The target is a DUF982 domain-containing protein from the Rhizobium/Agrobacterium group.

Target sequence: MANTLFDKPLFVKTSRYVQELASLEDVFDFLDEWPIDKRGDTYEVLSKACRMAAQGIFPLPAIRENVRRFLLKERVLANIEEVPLFAGRTTDRNLGS

Starting nanobody (VHH), numbered sequentially along the chain: QVQLVESGGGLVQAGGSLRLSCTASGRTSSLAVMAWFRQAPGKERDRVSAIRLRFGVTWYHDSVKGRFTISRDNAKNTVYLQMNSLKPEDTAVYYCAARTSGSGGDASYYEYWGQGTQVTVSS

Here is the predicted structure of the unmutated complex.
């Protein structure tokens, strides 16, 4: 019922496909899958911000921008013009938080 | 493989409380989400609550929000469902479920299941 959907999705380049991040729940899945050896200070700061957003402390547009900056810094942000219109989504909106 | 074992079900009067436990064993380090589902006779299994194990982020179905609390004890690989202010409509078999990744909310996204524990709320 409750929905943590972003205004506009973000897209992540992987070696095999482009992953869509349309919601805070998608971001948590992304963070769970982020390589352990790349979990430095910026990863931990982003993770904390996302947890605070799940608690209603930060607005979703601010979190989306922080995620975008993280993807850009890690050089995995895909441009929307480079992404097929039907990028795959496997995320259900009924996630925890 | 991961095995899930529930406990704590039983018979309770309306307005009462129960605490369910679910202990995970096996290759638990790969688990991302644990959840409680419930199924009343003739109905589909519905997700009641979920918790992201590493982040501690929780989710609750609107019908239980404010009454139920999910929590975890990472040292024991155990999640709990504290159920307060129980109503007869909460009567169901409660199942613990777990998955390694993905964001699905319905039962089809969950890889591992416990045997279920009966919760009966009498008026």

All structures here are predicted, and every outcome is computed from them rather than measured.

## Round 1: Val57→Phe

Val57→Phe, in the binder's CDR2, comes out behind the starting design in the prediction. Neither version has a reliable placement on the target, so contacts cannot explain the loss. The starting design stays.

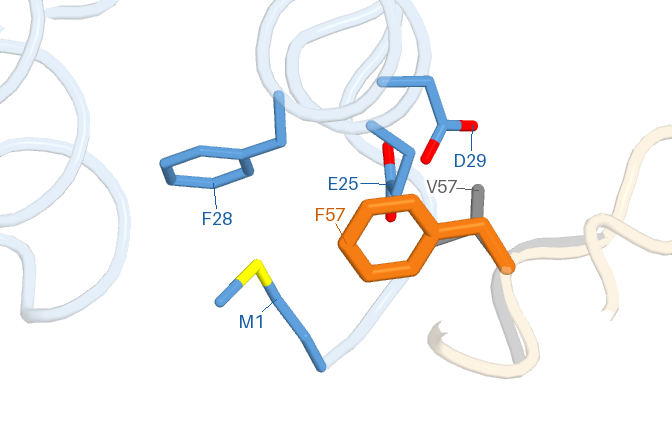
Val57→Phe near target Glu25, Phe28 and Asp29, with the old binder overlaid on the new pose, the old side chain gray, the new one orange and target residues blue. Throughout, dashed lines are the polar contacts of just the one model drawn; the discussion ignores those that don't recur across predictions.

## Round 2: Ser103→Met and Gly105→Arg

Together, Ser103→Met and Gly105→Arg in CDR3 leave the prediction about level. Neither the hydrophobic methionine nor the positively charged arginine finds a consistent partner on the target, and the pair is not kept.

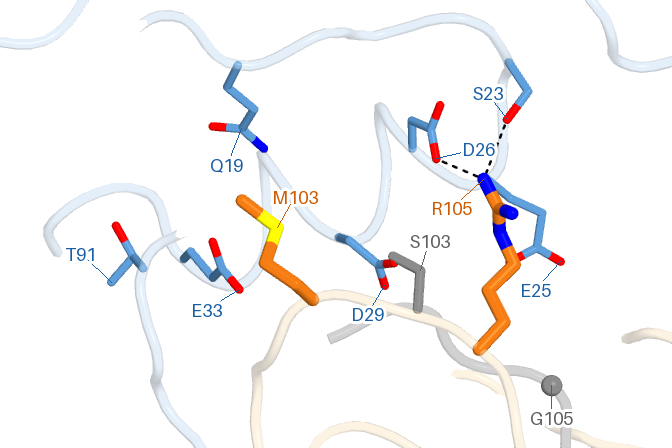
Ser103→Met and Gly105→Arg near target Glu25, Asp26, Asp29 and Glu33, with the old binder overlaid on the new pose.

## Round 3: Arg54→Glu and Ser103→Thr

Arg54→Glu in CDR2 with Ser103→Thr in CDR3 is computed to be unfavorable. One reverses a charge and the other adds a methyl group, but the binder's placement remains too uncertain to blame either. Both are dropped.

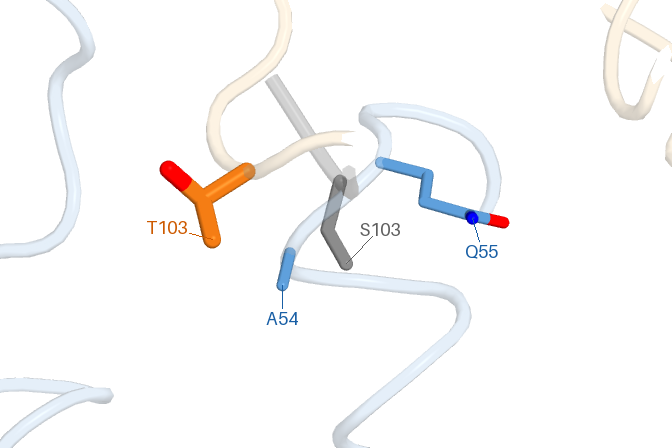
Ser103→Thr near target Ala54 and Gln55, with the old binder overlaid on the new pose.

## Round 4: Ser101→Pro and Gly105→His

With Ser101→Pro and Gly105→His in CDR3, the design comes out far ahead in the prediction. The previously unplaced binder now has a defined position: Pro101 rests against target Asp29, Asp32 and Glu33 on an acidic helix, while His105 grazes target Glu25. Adding proline and removing glycine both restrict a backbone, which may help the loop settle, though their contributions cannot be separated. This becomes the best design so far.

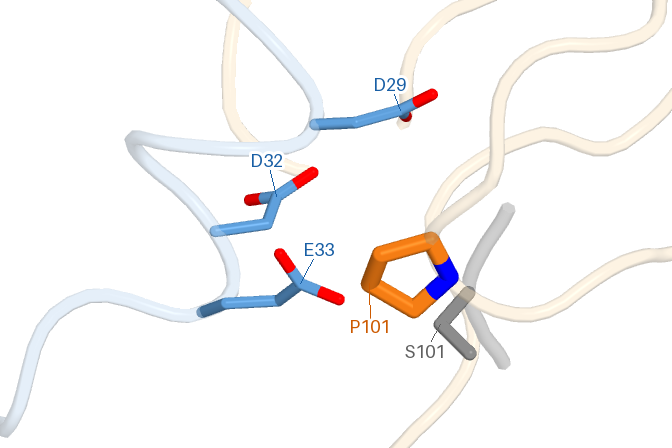
Ser101→Pro beside target Asp29, Asp32 and Glu33.

## Round 5: Tyr109→Pro

Tyr109→Pro, further along CDR3, is computed to be strongly favorable. Neither residue touches the target consistently in this comparison, so direct contacts do not explain the gain. Proline may instead hold the loop in a shape that suits the target. The substitution is carried forward.

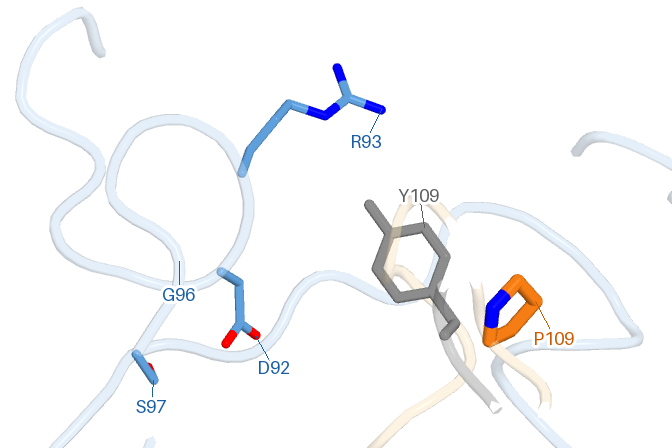
Tyr109→Pro near target Asp92, Arg93, Gly96 and Ser97, with the old binder overlaid on the new pose.

## Round 6: Arg54→Gly and Arg99→Tyr

Combining Arg54→Gly in CDR2 and Arg99→Tyr in CDR3 puts the prediction far behind the best design so far. Binder Arg54 forms a salt bridge with target Asp32, despite lying near the like-charged target Arg39, and glycine loses that contact. At position 99, a salt bridge to target Asp29 becomes a hydrogen bond from tyrosine.

The binder shifts, and its Pro101 leaves target Asp29 and Glu33. New contacts, including a salt bridge from binder Arg47 to target Glu25, do not compensate. Removing two positive charges facing an acidic helix is a likely cause, and both arginines stay.

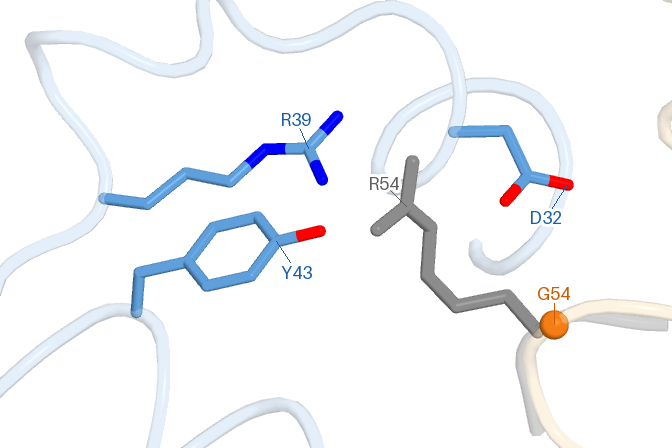
Arg54→Gly beside target Asp32, Arg39 and Tyr43.

## Round 7: Phe55→Val and Arg99→His

The pair Phe55→Val in CDR2 and Arg99→His in CDR3 is computed to be strongly unfavorable. Binder Phe55 sits against target Phe28, Leu31 and Arg51, and Arg99 pairs with target Asp29; with the replacements, the model cannot place the binder reliably. Valine is probably too small for that patch, and histidine is shorter than arginine and mostly neutral. Neither is kept.

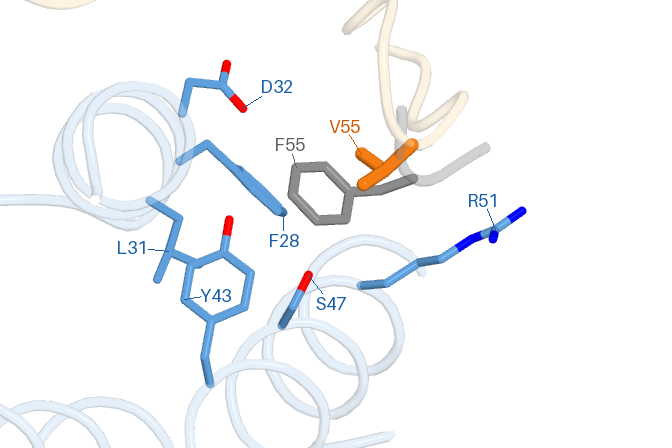
Phe55→Val beside target Phe28, Leu31 and Arg51.

## Round 8: Phe55→Tyr and His105→Tyr

Phe55→Tyr with His105→Tyr comes out far behind in the prediction. Binder Tyr55 keeps target Phe28 and Arg51, reaches Ser47 and hydrogen-bonds to Asp32 and Tyr43, but loses the hydrophobic contact with Leu31. Binder His105 donates or accepts a hydrogen bond at target Asp26 in the best design so far, whereas Tyr105 has no lasting contact. Either loss could matter, and the pair is discarded.

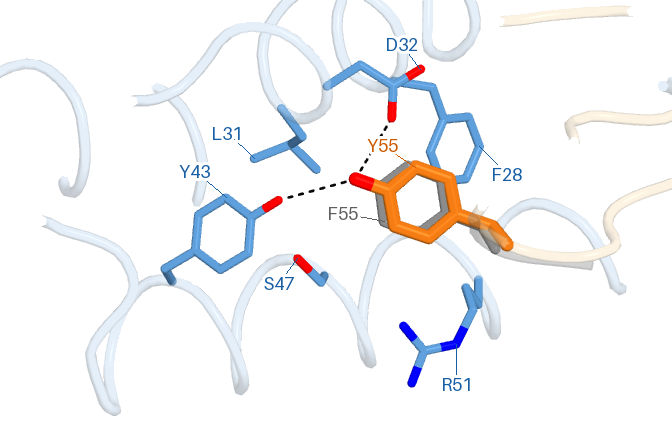
Phe55→Tyr among target Phe28, Leu31, Asp32, Tyr43, Ser47 and Arg51.

## Round 9: Phe55→Met and Arg99→Ser

For Phe55→Met with Arg99→Ser, the computed result is strongly unfavorable. The binder again loses its defined position, and with it the packing at 55 and the salt bridge to target Asp29. Methionine is hydrophobic but lacks a flat ring, and serine is short and uncharged; either could be responsible. The best design so far stands.

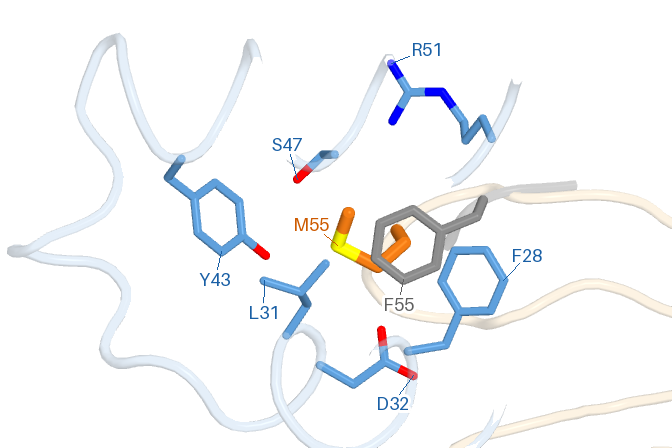
Phe55→Met beside target Phe28, Leu31 and Arg51.

## Round 10: Ser103→Pro

Ser103→Pro in CDR3 falls behind in the prediction. Neither residue keeps a contact with the target, so the interface offers no direct explanation. Proline here may force an unsuitable bend in the loop, and serine is retained.

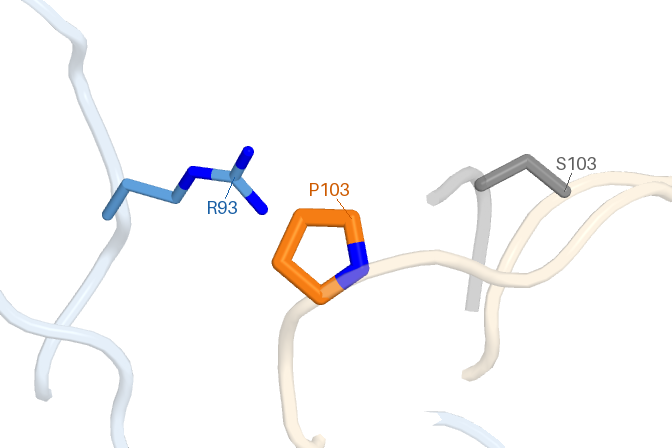
Ser103→Pro near target Arg93, with the old binder overlaid on the new pose.

## Round 11: Gly102→Phe and Gly104→Arg

Gly102→Phe and Gly104→Arg, both in CDR3, together come out ahead in the prediction. Where Gly102 only brushes target Glu33, Phe102 lies across target Gln19, Leu21, Asp26, Asp29, Phe30 and Glu33, and adds a backbone hydrogen bond to Asp29. The ring plausibly covers hydrophobic surface between the target's strand and helix.

Gly104 skims target Asp29, while Arg104 has no stable partner. The pose shifts, taking binder Pro101 off target Asp32. Both substitutions join the best design so far.

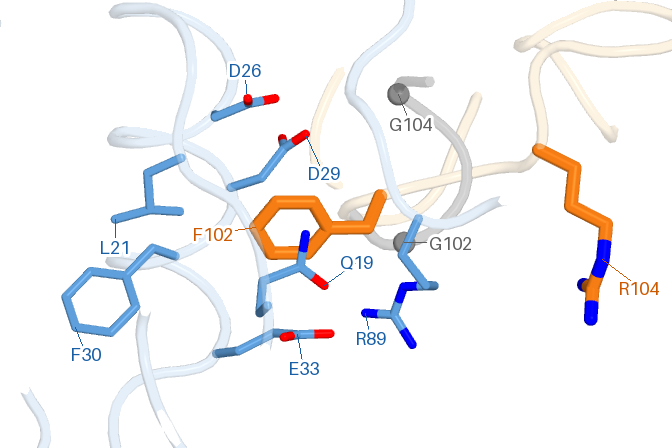
Gly102→Phe and Gly104→Arg near target Gln19, Leu21, Asp26, Asp29, Phe30 and Glu33, with the old binder overlaid on the new pose.

## Round 12: Phe102→Gly

Phe102→Gly, which keeps Arg104 in place, is computed to be unfavorable. The ring's broad packing and the backbone hydrogen bond give way to a faint touch on target Glu33. As the binder shifts, its Phe55 and Pro101 reach target Asp32 and its Arg104 forms a salt bridge with target Asp26, but these do not make up the difference. This single change supports a contribution from Phe102 itself, which stays.

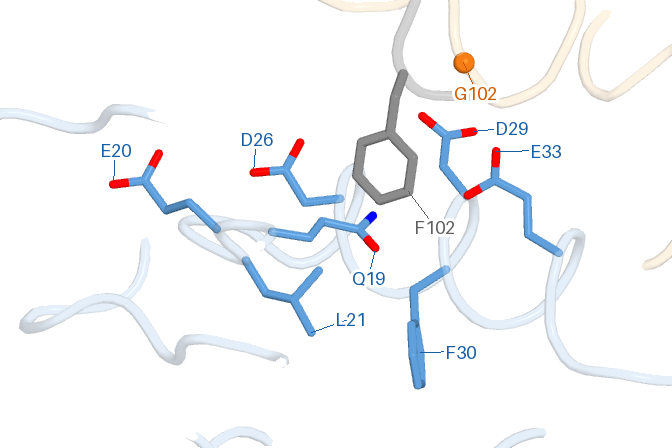
Phe102→Gly beside target Gln19, Leu21, Asp26, Asp29, Phe30 and Glu33.

## Round 13: Arg99→Lys and Phe102→Pro

The prediction puts Arg99→Lys with Phe102→Pro far behind. Binder Lys99 keeps the positive charge but not the salt bridge to target Asp29, perhaps because it lacks arginine's reach and forked tip. Pro102 retains only target Glu33 from the surface phenylalanine covers. The pose shifts, bringing binder Phe55 against target Asp32, and neither substitution is adopted.

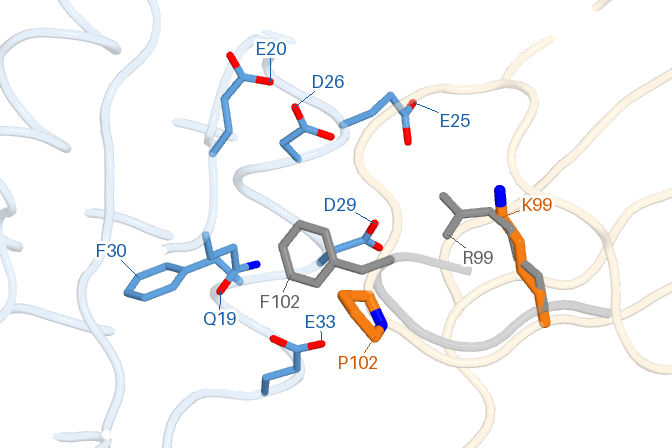
Arg99→Lys and Phe102→Pro near target Gln19, Asp26, Asp29, Phe30 and Glu33.

## Round 14: Arg99→His and Pro101→Leu

Arg99→His alongside Pro101→Leu is computed to be strongly unfavorable. The binder takes a different pose, with His99 off the target and the salt bridge to Asp29 gone. Binder Leu101 leans on target Asp32 instead of Asp29 and Glu33. Lost charge pairing and a looser backbone may both contribute, and the pair is set aside.

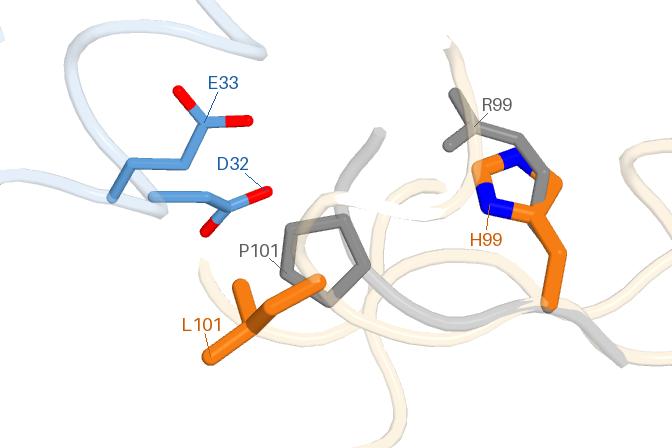
Arg99→His and Pro101→Leu near target Asp32 and Glu33, with the old binder overlaid on the new pose.

## Round 15: Pro109→Gly

On its own, Pro109→Gly comes out far behind in the prediction. In the best design so far, Pro109 packs against target Leu95, a contact glycine loses. The binder shifts: its His105 meets target Glu25, but its Arg52 loses a hydrogen bond to that residue's backbone. These distant effects fit the idea that proline organizes the loop, and it is retained.

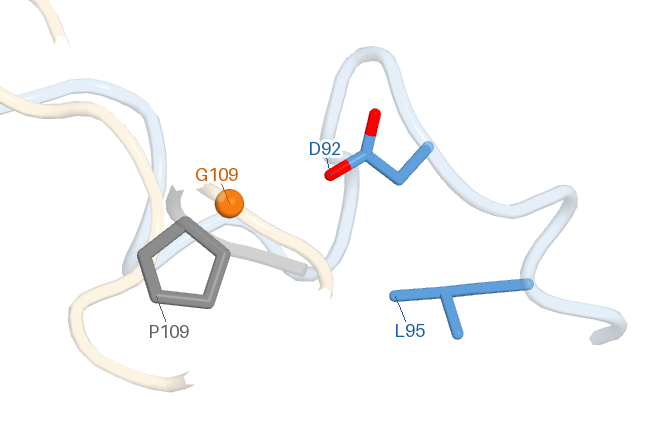
Pro109→Gly near target Asp92 and Leu95.

## Round 16: Phe55→Tyr

Phe55→Tyr, this time alone, is computed to be unfavorable. The ring still meets target Phe28 and Arg51 and gains a hydrogen bond to target Tyr43, but again leaves Leu31. The added hydroxyl seems to cost more in hydrophobic fit than its hydrogen bond returns, so phenylalanine stays.

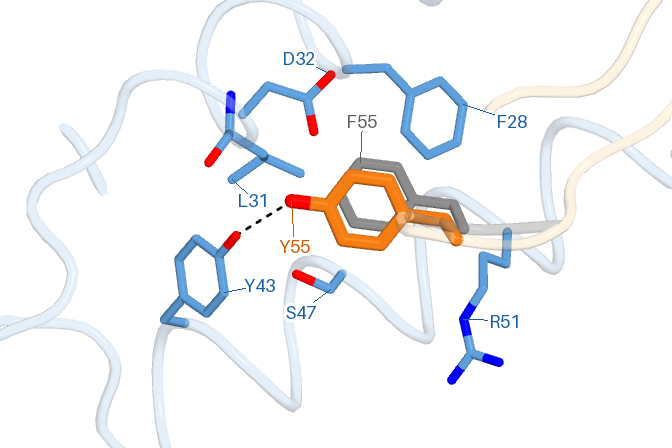
Phe55→Tyr among target Phe28, Leu31, Tyr43 and Arg51.

## Round 17: Phe102→Val and Pro109→Ala

Phe102→Val with Pro109→Ala lands far behind in the prediction. Binder Val102 holds none of the ring's contacts, and Ala109 loses target Leu95. The pose shifts, moving binder Phe55 and Pro101 onto target Asp32. Small hydrophobic residues apparently cannot replace the ring and the proline together, and both are dropped.

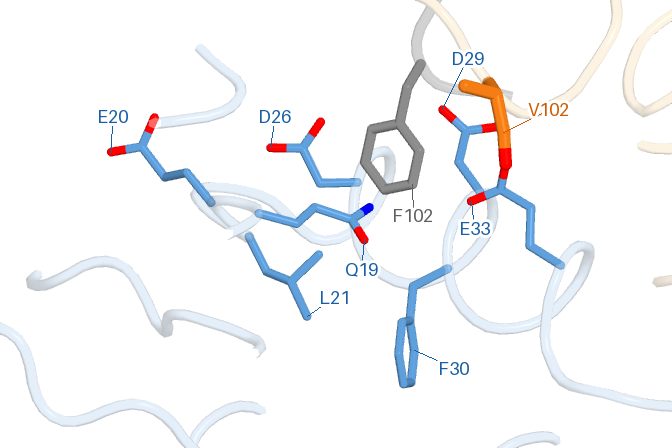
Phe102→Val beside target Gln19, Leu21, Asp26, Asp29, Phe30 and Glu33.

## What the target wants from a binder

The best design overall comes from round 11 and carries Ser101→Pro, Gly102→Phe, Gly104→Arg, Gly105→His and Tyr109→Pro. It comes out far ahead of the start in the prediction, with a confidently modelled interface.

Final sequence: QVQLVESGGGLVQAGGSLRLSCTASGRTSSLAVMAWFRQAPGKERDRVSAIRLRFGVTWYHDSVKGRFTISRDNAKNTVYLQMNSLKPEDTAVYYCAARTPFSRHDASPYEYWGQGTQVTVSS

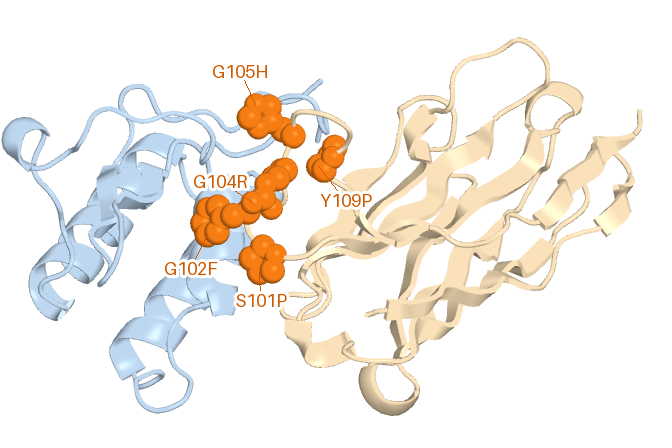
The final complex, with the target pale blue, the binder pale orange and side chains that differ from the start as orange spheres.

The predictions favor arginines facing the target's acidic helix. Binder Arg52, which is never varied, forms salt bridges with target Glu25, Asp29 and Asp32, while binder Arg54 pairs with Asp32 and Arg99 with Asp29. Every design replacing Arg54 or Arg99 falls behind, even with lysine at 99, though each also carries another substitution.

They also favor phenylalanine on the hydrophobic patches flanking those charges: binder Phe55 on target Phe28, Leu31 and Arg51, and binder Phe102 on target Leu21, Phe30 and their neighbors. Binder Val57 adds compact packing on target Phe28, Arg51 and Ala54. In CDR3, proline is favored at 109, against target Leu95, and with less direct evidence at 101, against target Asp29 and Glu33.

The changes to avoid, on these predictions, are removing the interface arginines, shrinking either phenylalanine, adding a hydroxyl at 55, loosening the backbone at 109 and placing proline at 103.